Side-chain changes in a nanobody modeled against an antitoxin domain protein

The target was an antitoxin Xre/MbcA/ParS-like toxin-binding domain-containing protein from Pseudomonadota.

Target sequence: MTENFAVQYSKVLKRATQVLGSREAAERWMAAPALGLERRRPIDMLSNAEDLEVLETFLGRIEYGVYH

Starting nanobody, numbered sequentially along its chain: DVQLVESGGGLVQAGGSLRLSCAASGFLNDDDGLYWGRQAPGKGREWVSFIAQRGGLTAYASSVKGRFTISRDNAKNTLYLQMNNLKPEDTALYYCAKFTILSDDTILISWGQGTQVTVSS

Computed backbone of the complex, before any changes:
């Protein structure tokens, strides 16, 4: 299960880079507790499928809001 | 291409400490991620700790948080894992790894051979 940390980190970071506009912004997002994530850091949410789905939904909401 | 060599494993009593090292020979890109993993007897592989090459963001598996500290010496191209308050369940082969994310989502991973840590009760 946890052997795929590199895979999940890489996927989420790449998606966040696309959404937030730079790798630096994505890295800051990964490090920062967010109220919309129950004050969790995204990097601490990479270990199970439920948390990964929450992260993808969160990024999708940011991306959609940016264009609208 | 990079070669990773772990050292610092051994036999230690419960409650003790060890410091693992991972020497990297070759180029480490700012975009690389570095981590420690472990494989205990009879168990699957488990990631232990991560550090980003750029910015130094760290993360830990819940089982080691507060006891283990990952760090890096950029001048020596060396990754460290300080392990304190060791428990028998920390017994495992510890290996370091580097990964690089390519533009097409391909993930390239380089692994060390590992260093054995055995914690006696």

All structures and binding outcomes described here were computed, and none was tested by experiment.

The first mutant carried I107P in the binder's CDR3, and the predicted result was an improvement. Ile107 had rested on Val7 and Ser10 of a target helix. Proline lay against the target's Ala6 and Val7, while binder Ile101 gained contact with target Tyr9. The compact ring may have fitted the helix better or stiffened the loop. This mutant became the working design.

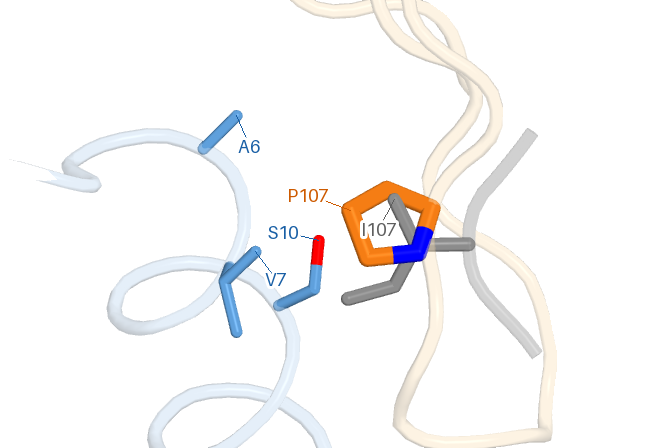
I107P beside target Ala6, Val7 and Ser10, with the old side chain in gray, the new one in orange and target residues in blue. Only one of the repeated predictions is pictured each time, with dashes for its possible hydrogen bonds; the description keeps to bonds found in a majority of the models.

Once L57F in CDR2 and P107Y in CDR3 were made, the binder was expected to grip far more loosely than the working design. Leu57 had touched target Ala31 and Ile43, and Pro107 target Ala6 and Val7, but the mutant could not be placed reliably. One or both aromatic rings may have been too bulky.

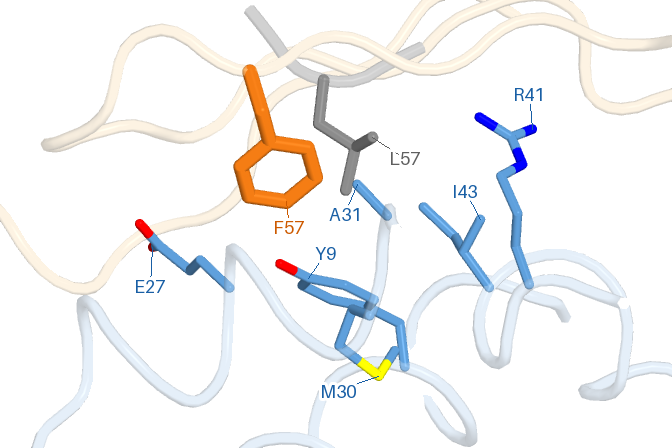
L57F with target Tyr9, Met30, Ala31 and Ile43.

With A52N in CDR2, the binder roughly matched the working design in predicted binding. Alanine had only grazed target Tyr9, whereas asparagine formed a hydrogen bond to target Glu27. The bond perhaps only repaid the cost of removing water from two polar groups, and the change was set aside.

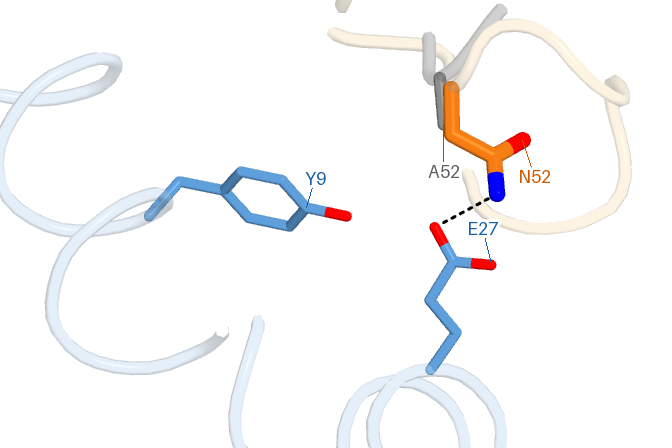
A52N with target Tyr9 and Glu27.

Pairing A52N with G56N, also in CDR2, gave a computed improvement. This time Asn52 merely brushed target Glu27, and position 56 had no lasting target contact before or after. A close approach of like charges, binder Arg54 and target Arg23, disappeared. Since A52N alone had been neutral, G56N appeared to make the difference, though no contact of its own explained why. Both changes entered the working design.

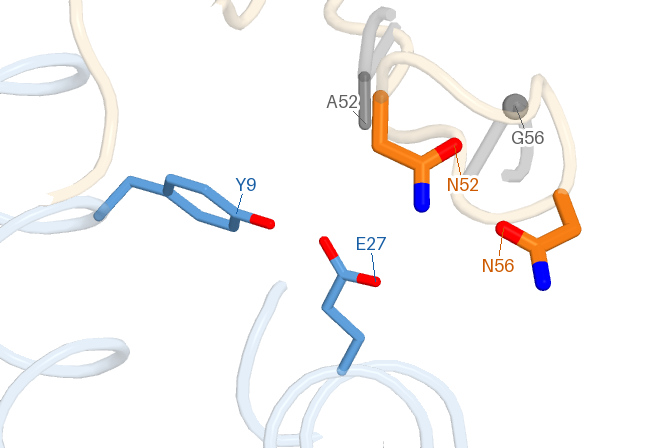
A52N and G56N with target Tyr9 and Glu27.

After D31S in CDR1, the modeled grip was looser than that of the working design. Asp31 had formed a salt bridge with target Arg23, and serine found no steady partner. Binder Ile101 also lost touch with target Leu13. The neighboring binder Asp32 took over the bridge, however, so the contacts did not clearly explain the decline.

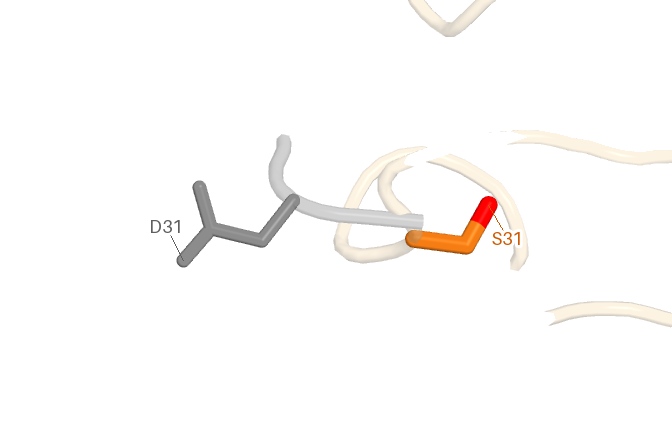
D31S, with the old binder laid onto the new pose and no target residue near enough to draw.

With R54N and A59S in CDR2, the binder was predicted to perform about as well as the working design. Position 54 gave up its salt bridge to target Glu27, which accepted a hydrogen bond from binder Asn52. Ser59 kept alanine's contact with target Ile43 and added hydrogen bonds to that residue's backbone and to target Asp44. Gains and losses may have canceled, and neither change was kept.

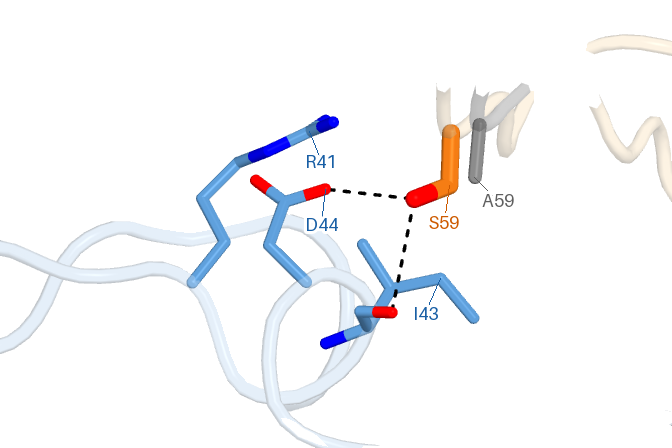
A59S with target Arg41, Ile43 and Asp44.

The combination of L57H in CDR2 and I101T in CDR3 was a predicted setback. Leu57 had nestled among target Tyr9, Met30, Ala31 and Ile43, whereas histidine reached only Glu27 and Ala31. Thr101 still hydrogen-bonded to target Ser10 but lacked isoleucine's packing against Tyr9 and Leu13. The loss of nonpolar contact at one or both sites probably outweighed new salt bridges to target Arg23 and Lys14.

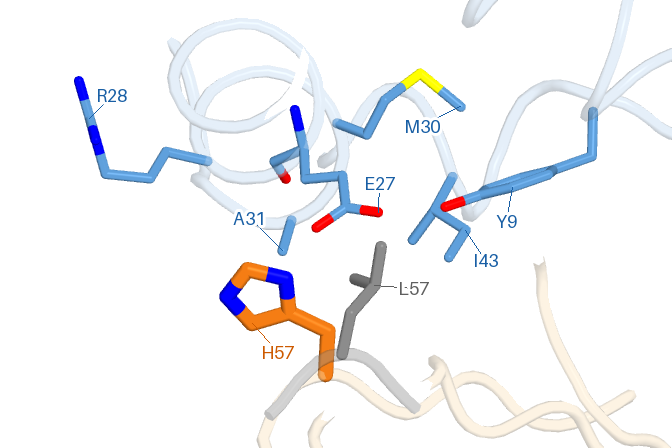
L57H with target Tyr9, Glu27, Met30, Ala31 and Ile43.

Once A59S in CDR2 was combined with F99M in CDR3, the expected hold was weaker than that of the working design. Ser59 again touched target Ile43 and bonded to Asp44, and methionine, like phenylalanine, lay against target Ala6 and Tyr9. Elsewhere CDR3 gained contacts with target Ser10 and Lys14, but binder Phe50 left target Ile43 and binder Ile109 left target Glu3. The decline could not be assigned to either change alone.

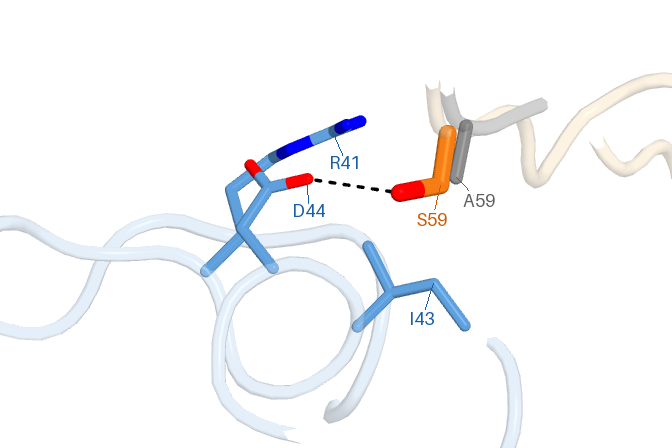
A59S beside target Arg41, Ile43 and Asp44.

Carrying D31R in CDR1 and R54G in CDR2, the binder was computed to be about level with the working design, which was retained. Arg31 only skimmed target Arg23 and Gly54 had no stable partner, so the salt bridges to target Arg23 and Glu27 were both gone. Such bridges may have been worth little, or new packing of binder Ile101 against target Arg23 may have compensated.

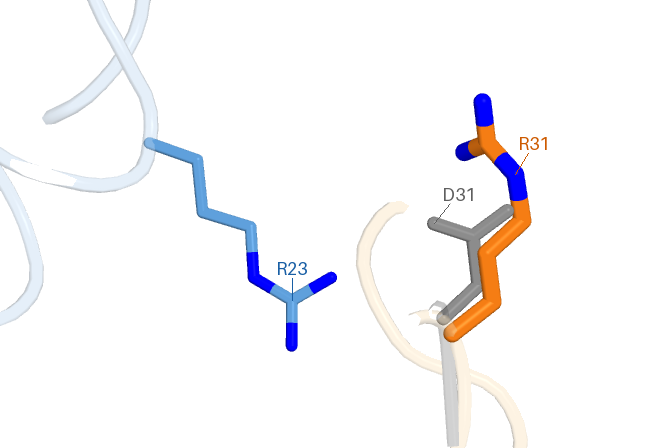
D31R with target Arg23.

The single CDR2 change L57Y was a large predicted setback. Leucine had fitted among target Tyr9, Met30, Ala31 and Ile43, while tyrosine yielded no trustworthy model of the complex. This largely nonpolar patch seemed unable to accommodate an aromatic ring, a reading consistent with the earlier mutant containing L57F.

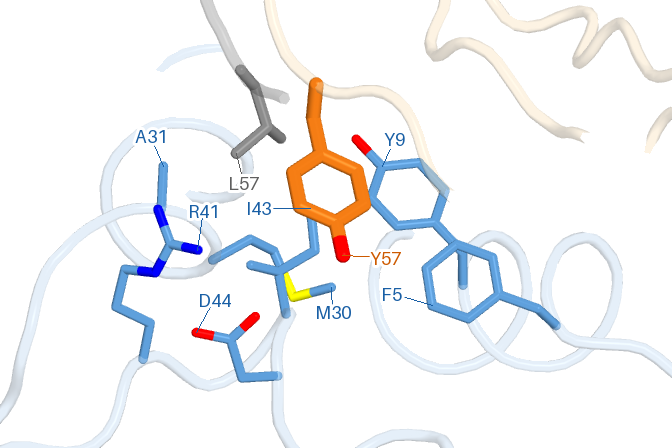
L57Y with target Phe5, Tyr9, Met30, Ala31 and Ile43.

After Y35S in CDR1, the binder was expected to hold about as tightly as the working design. Tyrosine had leaned on target Thr2, and the small serine made no persistent contact. New packing of binder Phe99 on target Phe5 and binder Ile101 on target Ser10 may have offset the loss. Tyr35 stayed.

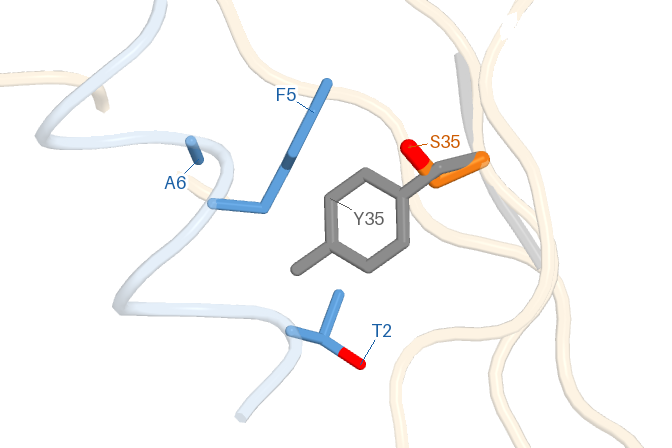
Y35S with target Thr2, Phe5 and Ala6.

With D30Y in CDR1, predicted binding was on a par with the working design. A backbone hydrogen bond to target Arg23 gave way to packing of tyrosine against the same residue. Aromatic rings often lie comfortably against arginine, but the trade appeared even and was not adopted.

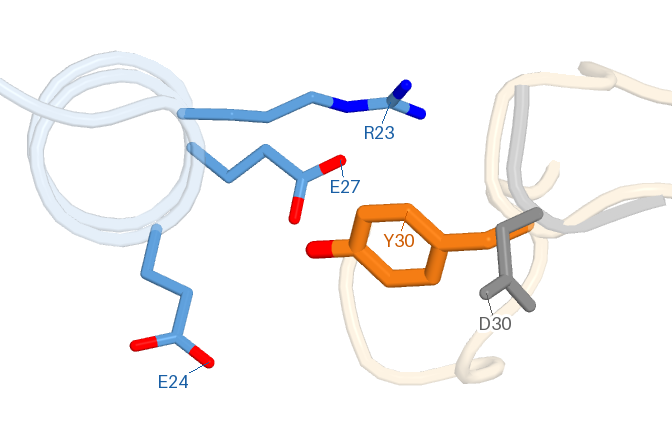
D30Y with target Arg23, Glu24 and Glu27.

D31N, in the same loop, was computed to be a neutral change and was not carried forward. The salt bridge to target Arg23 became a hydrogen bond, suggesting that position 31 did not need a negative charge. Binder Ile101 lost target Leu13 here too, so that loss alone was unlikely to explain the D31S result.

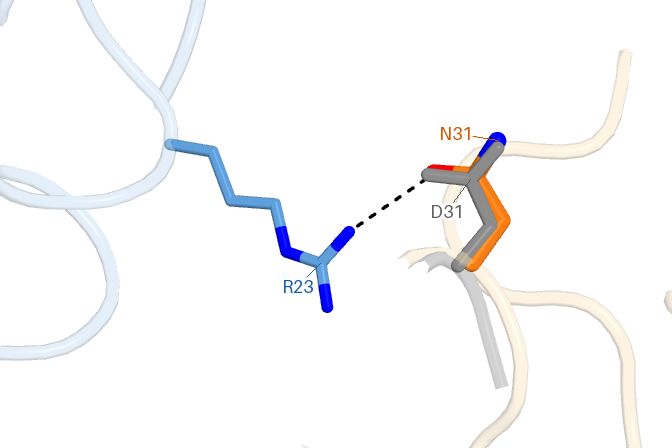
D31N with target Arg23.

Once D104T was made in CDR3, the binder was predicted to grip more tightly than the working design. Despite its complementary charge, aspartate had scarcely reached target Lys14. Binder Thr104 and Leu102 each formed a backbone hydrogen bond with that lysine, and binder Ile101 settled against target Ser10 and Lys14. Threonine may have favored a loop shape better matched to the helix. The change joined the working design.

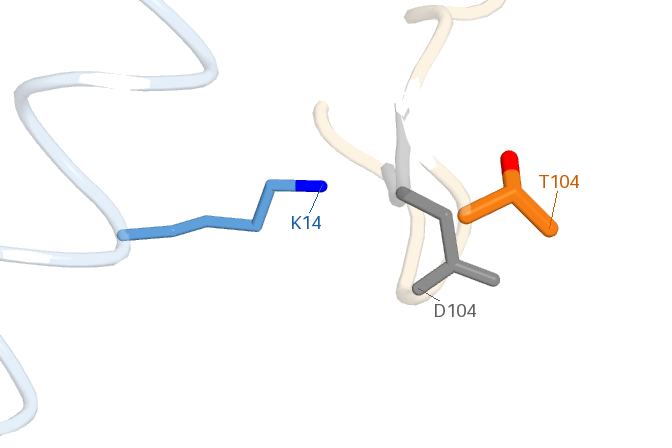
D104T with target Lys14.

With F99L in CDR3, the binder outperformed the working design in modeled binding. Phenylalanine had contacted target Ala6 and Tyr9, and leucine kept only Tyr9. The smaller, branched side chain perhaps fitted with less strain, although the contacts alone did not account for the gain. Leu99 was carried forward.

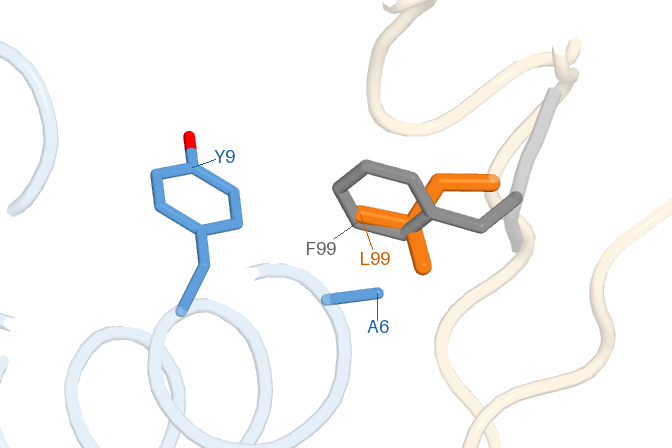
F99L with target Ala6 and Tyr9.

I101L together with T104D, both in CDR3, amounted to a predicted setback, and the binder shifted on the target. Leu101 touched target Ser10 and Lys11 instead of Ser10 and Lys14. The backbone hydrogen bonds from binder positions 102 and 104 to target Lys14 vanished, although binder Asp105 gained a salt bridge there. Binder Leu99 slid from target Tyr9 to Ala6. Undoing D104T plausibly contributed, but the two changes were not separated.

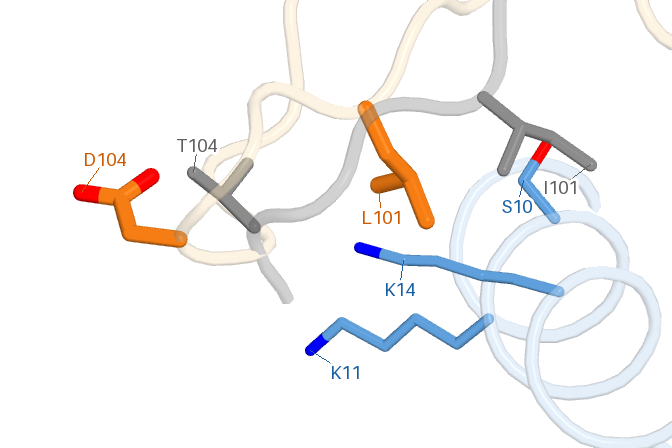
I101L and T104D with target Ser10, Lys11 and Lys14, the old binder laid onto the new pose.

The best design overall therefore combined A52N, G56N, F99L, D104T and I107P. Its interface was modeled with confidence, and its predicted binding was far better than that of the starting nanobody.

Final sequence: DVQLVESGGGLVQAGGSLRLSCAASGFLNDDDGLYWGRQAPGKGREWVSFINQRGNLTAYASSVKGRFTISRDNAKNTLYLQMNNLKPEDTALYYCAKLTILSTDTPLISWGQGTQVTVSS

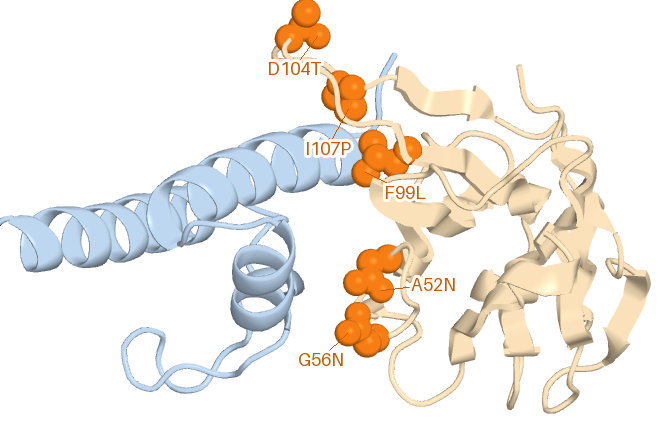
The final complex, with the target in pale blue, the binder in pale orange and side chains that differ from the start as orange spheres.

Taken together, the predictions favored a closely fitted nonpolar center. Binder Trp47, Phe50, Leu57 and Ala59 covered the surface formed by target Phe5, Tyr9, Met30, Ala31 and Ile43, with leucine the preferred side chain among those tried at 57. Along the target helix from Ala6 to Lys14, they favored compact aliphatic residues in the binder: leucine at 99, isoleucine at 101 and proline at 107. Threonine at 104, with backbone hydrogen bonding to target Lys14, and the asparagine pair at 52 and 56 completed the preferred set.

Polar contacts near target Arg23 and Glu27 were mostly exchangeable, and an added hydrogen bond or salt bridge was no guarantee of better predicted binding. The models argued most strongly against aromatic bulk at binder position 57, and also against serine at 31. On the weaker evidence of paired changes, they discouraged polar residues at 57 and 101, methionine at 99 and tyrosine at 107.